Fitting a minibinder to a bacterial putative pre-16S rRNA nuclease

How does a small protein cover an oily patch rimmed with charged and polar groups? That is the problem on this bacterial putative pre-16S rRNA nuclease, where helices and a neighbouring strand present nonpolar side chains among glutamines, acids and an arginine. All structures and binding changes here are computed predictions, not laboratory observations.

Target sequence: MKYLGIDFGTKRTGLAIAPDGRVAVLKETIRSQSQNATIKRVKEIVENDAIECIVVGHPLHLDSSHTEMTEQVERFVEKLRNHVSVPVQLFDERMTSEMAATLLRGVKDAERDQVAAQIVLQNFLDQLPKE

Starting 94-residue minibinder: SPERIIGELFKFAIYLAEEGDKDMVQQTLDILVPIRELKEKVLANQGPTEDDKRVAGQISPKFFKILKEFISLLQEVIASGKKPKVLREFLQSQ

Co-folded model of the target and the binder:
Amino acid sequence: MKYLGIDFGTKRTGLAIAPDGRVAVLKETIRSQSQNATIKRVKEIVENDAIECIVVGHPLHLDSSHTEMTEQVERFVEKLRNHVSVPVQLFDERMTSEMAATLLRGVKDAERDQVAAQIVLQNFLDQLPKE
Amino acid sequence: SPERIIGELFKFAIYLAEEGDKDMVQQTLDILVPIRELKEKVLANQGPTEDDKRVAGQISPKFFKILKEFISLLQEVIASGKKPKVLREFLQSQ
Repeated sequence: MKYLGIDFGTKRTGLAIAPDGRVAVLKETIRSQSQNATIKRVKEIVENDAIECIVVGHPLHLDSSHTEMTEQVERFVEKLRNHVSVPVQLFDERMTSEMAATLLRGVKDAERDQVAAQIVLQNFLDQLPKE
Repeated sequence: SPERIIGELFKFAIYLAEEGDKDMVQQTLDILVPIRELKEKVLANQGPTEDDKRVAGQISPKFFKILKEFISLLQEVIASGKKPKVLREFLQSQ
């Protein structure tokens, strides 16, 4: 099964792909402040790369200052589901996101966003049932 | 953990190198080098934050040696055309 991983952001959205459903790799970074433009690009990728499932990082947090980002991701996912015909799943990235931000602080924004998406997708794939 | 994230980047680098995607291999190197530099900054006490110390402290001395050697090998694969197989063989020997 071919997966697309998404690390949604209001200015930049990082993408990763798992072509064989086992190994997540970097894909691209969408630079847009428009959710419509981001969704359009994601839809193009789903069609062009024959994506079968989308995994979106769900920033669950205990810090009240970040409640708005959770809601923005949820709104993005609901809108995305209306534009694609493949399943869109939310995946809890709470612990991974904070540690990754520190680890990758010296990394350029575009690469950092893609690594964040790769980490989310790989963690999701690692939790899938094995033979 | 930081070691798990770095390990996934190693797998990614090997996959891309074996596919012959030199641009994406370089991009992976551009991610790994700043991570090495974070640990180096902490070890040298060159202005690390408390978060830097906490995250870098989760990278063991043995793993840090592996990280440095992997980066060196990855640079040789890019620069001199060394076969990507050396990356996989190196990790397997660890």

The binder meets the site with three helices. Each mutant is made from, and compared with, the best design so far, called the baseline.

Problem: Does E8L improve the binder's predicted affinity?

Solution: Yes, predicted affinity improves, and this mutant becomes the baseline. In binder helix 1, Glu8 rests against target Gln122 but sits near the negative charge of target Asp126. Leucine keeps the Gln122 contact and probably helps by removing that repulsion.

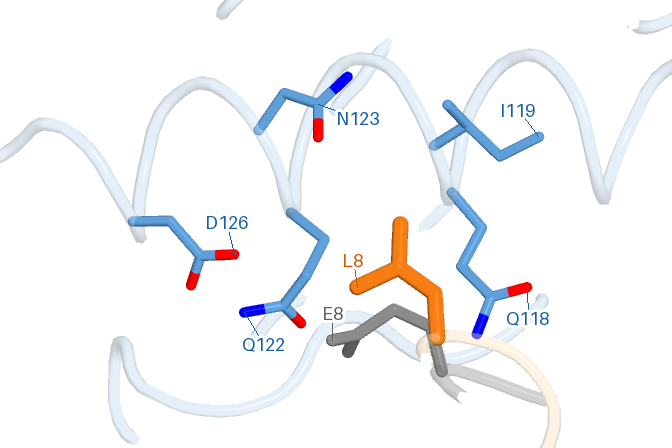
E8L beside target Gln122 and Asp126, with the old side chain gray, the new one orange and target residues blue. These views use one predicted model apiece and draw its polar contacts as dashes; the text follows the consensus of the predictions, so the two can differ.

Problem: What happens to modelled binding with I59L?

Solution: It is predicted to weaken, so the baseline stays. Ile59, in a binder loop, only grazes target Leu103, and leucine makes no lasting contact. So small a difference hardly explains the loss.

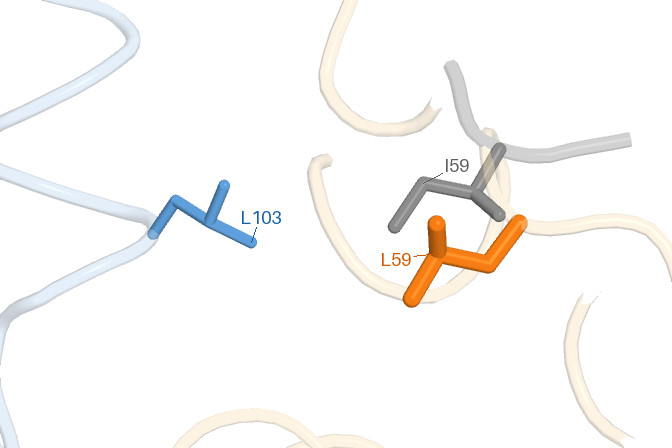
I59L near target Leu103.

Problem: How does I5R compare with the baseline in computed affinity?

Solution: It falls far short in the prediction and is dropped. Ile5 of binder helix 1 nestles among target Met99, Ala100, Leu103 and Ile119. With arginine the binder cannot be placed reliably, plausibly because this greasy pocket offers nothing to offset a buried charge.

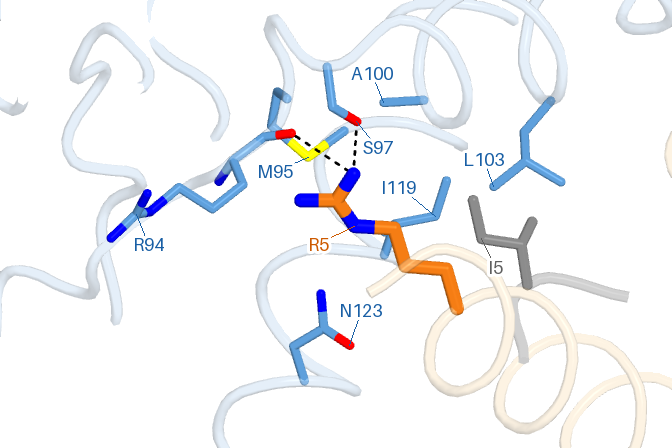
I5R with target Ala100, Leu103 and Ile119.

Problem: Is V55Q predicted to weaken or strengthen the binder's grip?

Solution: It greatly weakens the predicted grip, so valine stays. From binder helix 3, Val55 covers target Met99, Thr102 and Leu103. Glutamine leaves the binding geometry uncertain, and its longer, polar side chain probably suits this largely nonpolar surface poorly.

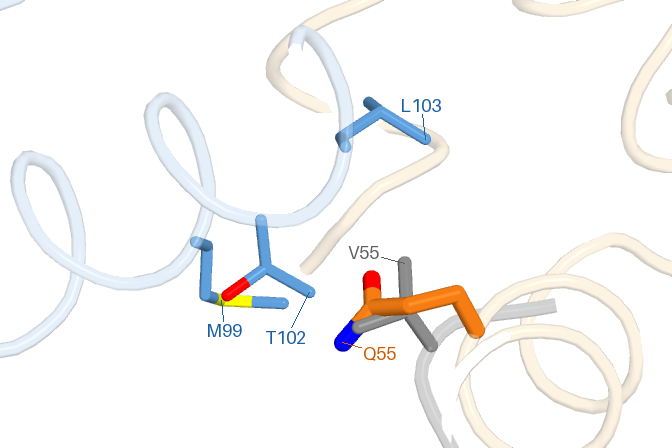
V55Q with target Met99, Thr102 and Leu103.

Problem: Any predicted binding penalty from I31A?

Solution: Yes, a large one is predicted, and the edit is discarded. Ile31 in binder helix 2 lies against target Val107 and Val115. No dependable complex emerges with alanine, whose lone methyl is likely too short to fill that space.

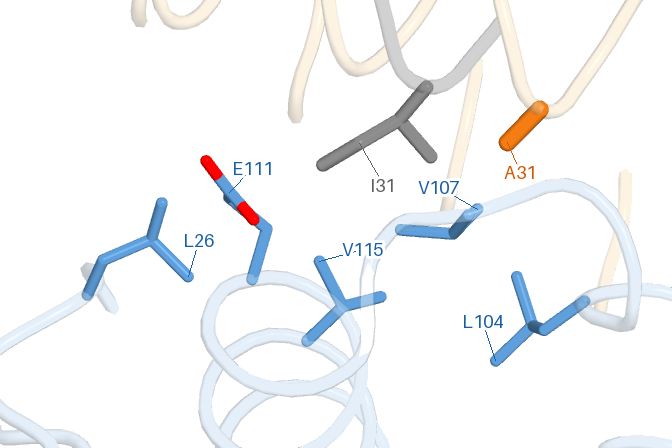
I31A with target Val107, Glu111 and Val115.

Problem: Would you expect Y15V+P34I+I35H to help the binder engage the target?

Solution: No, it is expected to hinder engagement severely, and the baseline stands. Binder Tyr15 normally meets target Val23 and Val25, binder Pro34 the target loop at Gly106 and Val107, and binder Ile35 target Leu103 and Leu104. The mutant has no trustworthy placement. A polar histidine facing leucines is one suspect, but the three edits cannot be separated.

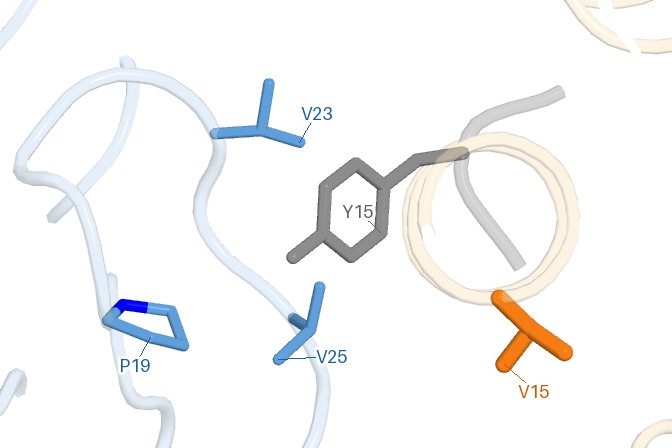
Y15V, with the mutant laid onto the earlier design's pose, near target Pro19, Val23 and Val25.

Problem: Does Q46K raise the computed affinity?

Solution: No, computed affinity is steady, and the edit is not kept. Neither glutamine nor lysine at this binder loop position stays in touch with the target, so the added charge apparently finds no partner.

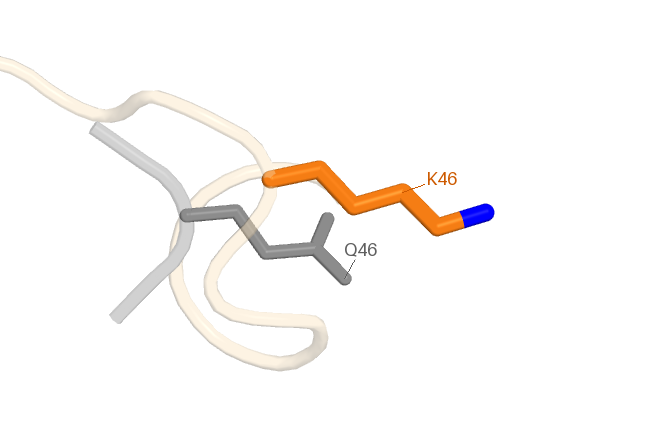
Q46K, with no target residue close enough to draw.

Problem: What happens to predicted binding if we go with I5L+F12L+L38H?

Solution: Predicted binding gets weaker, so none is adopted. In the baseline, binder Ile5 fills its nonpolar pocket, while binder Phe12 and Leu38 touch target Gln118 and Leu103, respectively. The mutant's contacts are too uncertain to read. Altered branching at binder position 5 or added polarity at 38 could be responsible, though neither is tested alone.

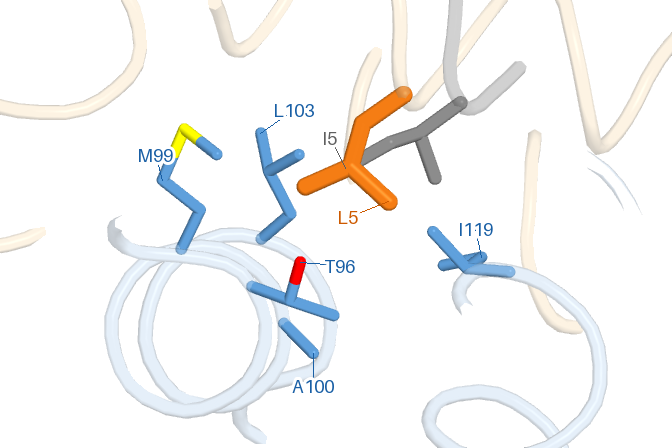
I5L with target Met99, Ala100, Leu103 and Ile119.

Problem: How does T49E measure up to the baseline in modelled affinity?

Solution: The two predictions match closely, and threonine stays. Thr49, in a binder loop, brushes target Arg105, and glutamate turns that into a salt bridge. An exposed ion pair often gains little over contact with water, which may be the case here.

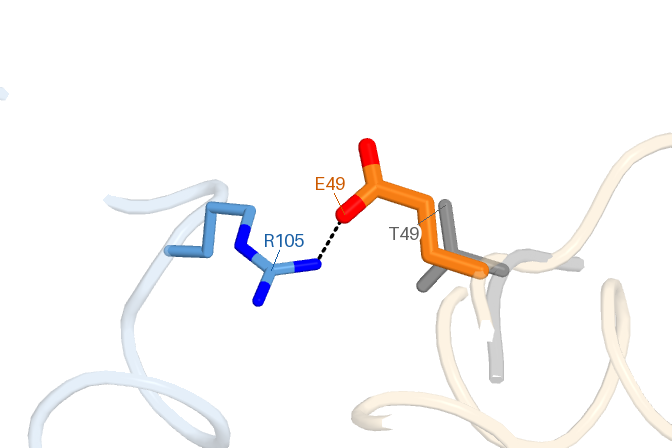
T49E beside target Arg105.

Problem: Does I6R+L8F+F12I loosen or tighten the computed grip?

Solution: It loosens the computed grip greatly and is set aside. Along binder helix 1, Ile6 skims target Leu103, while Leu8 and Phe12 lean on target Gln122 and Gln118. The mutant settles into no convincing arrangement. Charge near the oily patch or crowding by the new ring might contribute, but the blame cannot be assigned.

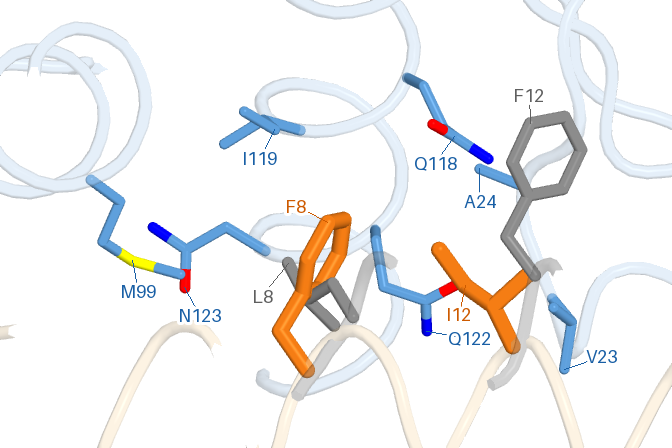
L8F+F12I with target Gln118, Ile119 and Gln122.

Problem: Does G7L carry any modelled binding penalty?

Solution: None is predicted, and no bonus either, so glycine remains. Position 7 of binder helix 1 makes no sustained target contact with either residue. Binder Gln27 loses its contact with target Glu111, at no evident cost.

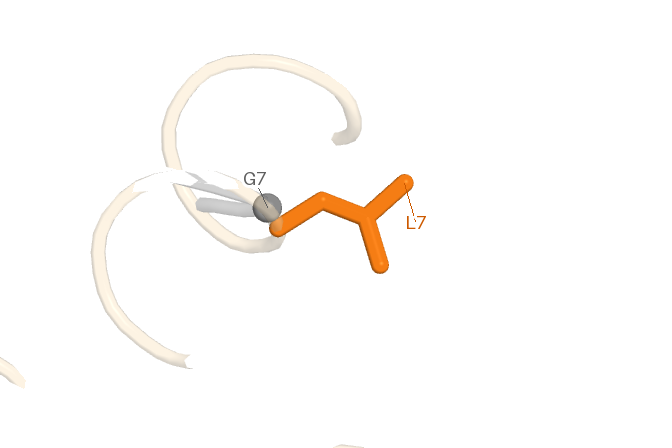
G7L, with no target residue near enough to show.

Problem: Should we expect Y15R to aid engagement?

Solution: No, predicted engagement seems unaffected, and tyrosine is retained. Binder Tyr15 lies over target Val23 and Val25, whereas arginine only brushes target Pro19 and Val25. Binder Phe12 and Gln27 also let go of target Gln118 and Leu26, respectively. These contacts appear dispensable in this baseline.

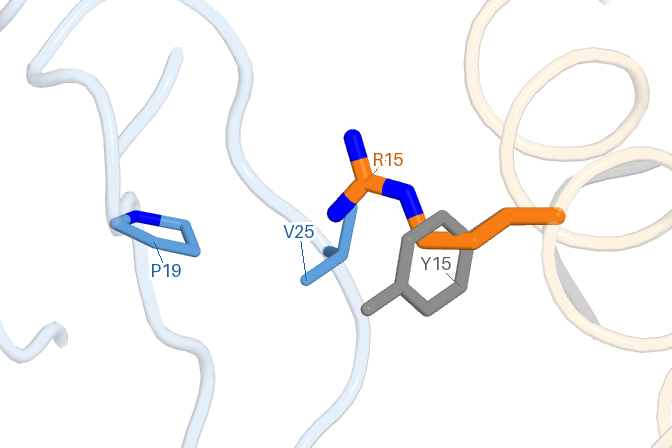
Y15R, with the old binder laid onto the new pose, near target Pro19 and Val25.

Problem: Does P2I improve predicted affinity for the target?

Solution: No, predicted affinity drops sharply, so proline stays. Pro2, at the start of binder helix 1, sits against target Met99 and Leu103. Isoleucine is also nonpolar, yet gives no reliable complex, suggesting that proline's compact ring or constrained backbone is what matters.

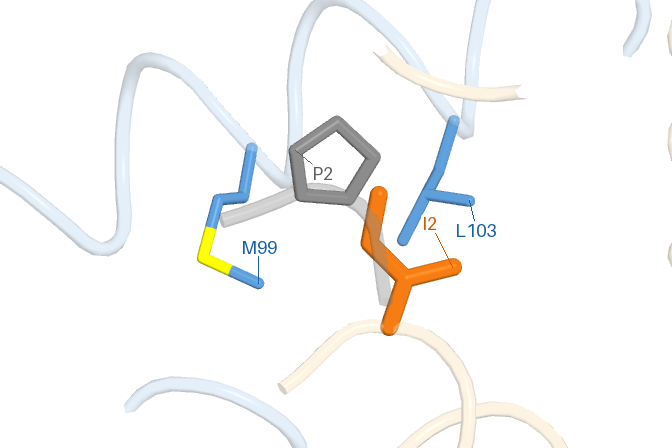
P2I with target Met99 and Leu103.

Problem: What becomes of modelled binding with L16Y?

Solution: Modelled binding improves greatly, making this the baseline. Leu16 in binder helix 1 has no stable hold on the target. Tyrosine reaches target Val25 and hydrogen bonds to target Gln118, so its long ring and polar tip seem suited to this mixed surface. Elsewhere, binder Lys11 gains target Gln122, while binder Ile5, Gln27 and Pro34 lose target Ile119, Leu26 and Gly106, respectively.

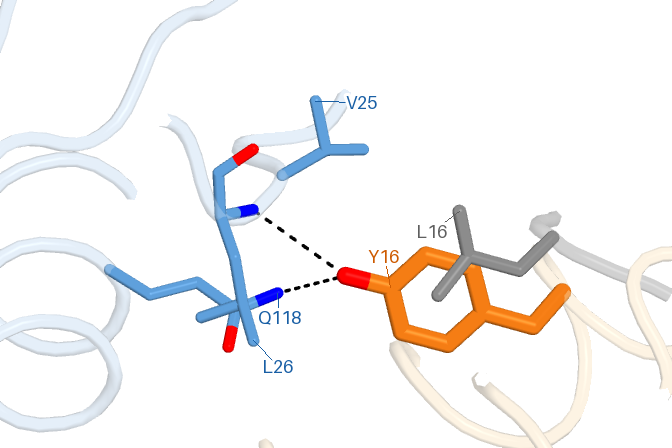
L16Y with target Val25, Leu26 and Gln118.

Problem: How does F12L+M24H+D52T compare with the baseline in predicted affinity?

Solution: It is predicted to outperform the baseline, and all three edits carry forward. Binder residue 12 moves from target Gln118 and Gln122 to target Val25 and Leu26, natural partners for leucine. Binder His24 gives up methionine's contact with target Leu26, and binder Thr52 rests against target Arg105 in place of a salt bridge.

Binder Ile5, Leu9 and Gln27 also pick up target Ile119, Val115 and Leu26, respectively. Meanwhile, binder Lys11 loses target Gln122 and Asp126, and binder Tyr16 its bond to target Gln118. Better nonpolar packing may outweigh the lost polar links, but no single edit can claim the gain.

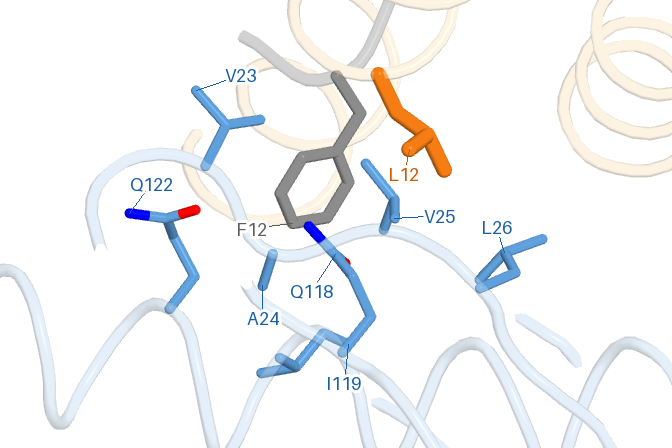
F12L with target Val25, Leu26, Gln118 and Gln122.

Problem: Does S1A+L8S+Y16A weaken or strengthen the modelled grip?

Solution: Neither, the modelled grip is essentially unchanged, and the baseline holds. Binder residue 1 grazes target Met99 either way. Binder Ser8, uncharged like leucine, still touches target Gln122, and trades packing on target Ile119 for a hydrogen bond to target Gln118. Binder Ala16 loses tyrosine's contact with target Val25 and its bond to the backbone of target Leu26.

Binder Arg4 and Leu9 also lose target Asn123 and Val115, but binder His24 now bonds to the Leu26 backbone. The new hydrogen bonds may compensate for removing a tyrosine that earlier helps so much.

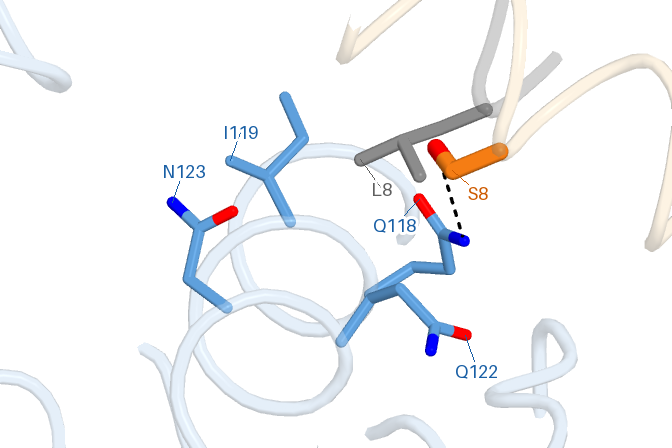
L8S with target Gln118, Ile119 and Gln122.

Problem: Any computed binding penalty from L12S?

Solution: None; it is a predicted bonus, and serine joins the baseline. Binder Leu12 presses on target Val25 and Leu26. Serine keeps the Val25 contact and hydrogen bonds to the Leu26 backbone, so a small hydroxyl seems to suit the strand's edge better than bulk.

Nearby, binder Leu9 shifts from target Val115 to Leu26, the backbone of binder Leu8 bonds to target Gln118, and binder Lys11 replaces Tyr15 against target Val23. Binder Gln27 leaves target Leu26. This resettling may also contribute.

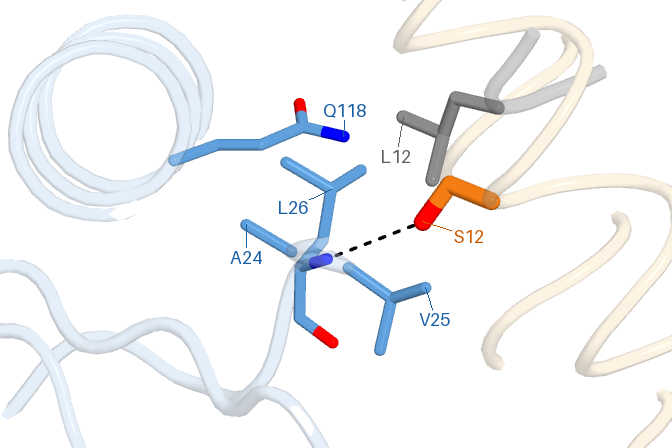
L12S with target Val25, Leu26 and Gln118.

Problem: Would you expect I5S+K11L+I31M to help the binder engage?

Solution: No, it is predicted to hinder engagement and is not kept. Binder Ser5 only skims the pocket that isoleucine fills. Binder Leu11 keeps target Val23, and binder Met31 keeps target Val107, Glu111 and Val115 while adding Leu26. Binder Ile6 gains target Leu103, and binder Leu8 and Ser12 add contacts with target Gln118. The underfilled pocket is the likeliest cause, although that edit is not isolated.

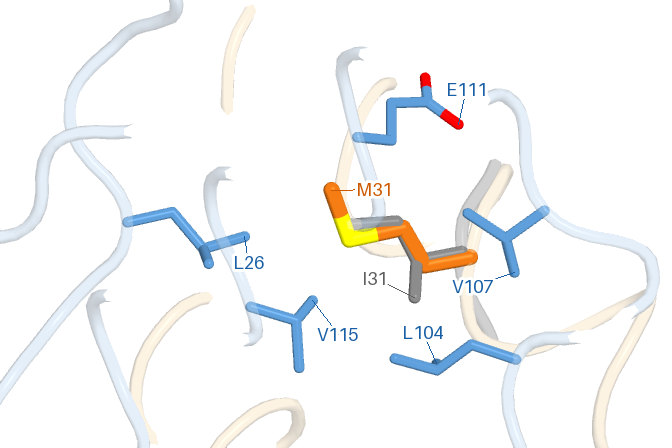
I31M with target Leu26, Val107, Glu111 and Val115.

The best design overall carries E8L+F12S+L16Y+M24H+D52T relative to the start and is predicted to bind far better, with a confidently modelled interface.

Final sequence: SPERIIGLLFKSAIYYAEEGDKDHVQQTLDILVPIRELKEKVLANQGPTEDTKRVAGQISPKFFKILKEFISLLQEVIASGKKPKVLREFLQSQ

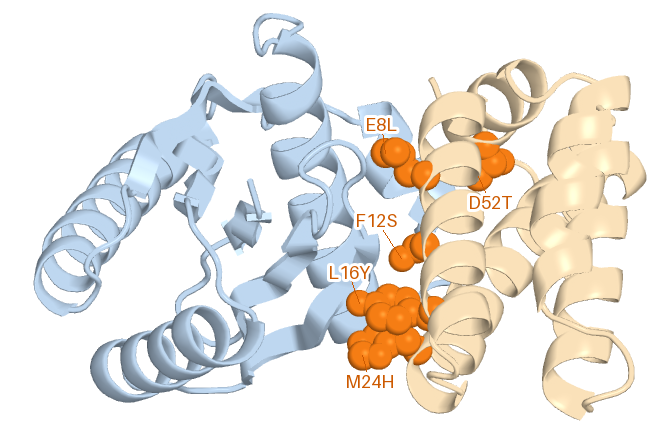
The whole final complex, with the target pale blue, the binder pale orange and side chains that differ from the start as orange spheres.

The predictions favor a closely fitted nonpolar core around target Met99 and Leu103, supplied by binder Pro2, Ile5 and Val55, together with a bulky nonpolar residue such as binder Ile31 against target Val107 and Val115. Binder Pro34, Ile35 and Leu38 extend this surface, though they are edited only in combinations.

Along the target strand at Val25 and Leu26, they favor side chains that both pack and hydrogen bond to the backbone, namely serine at binder position 12 and tyrosine at 16, although other bonds may stand in for the tyrosine. Binder position 8, near target Asp126, fares better with leucine than with an acid.

They argue against putting charge or polarity into the core, shrinking its side chains, or assuming that one nonpolar shape can replace another. Charges added to the binder's loops bring no predicted gain, even when one forms a salt bridge.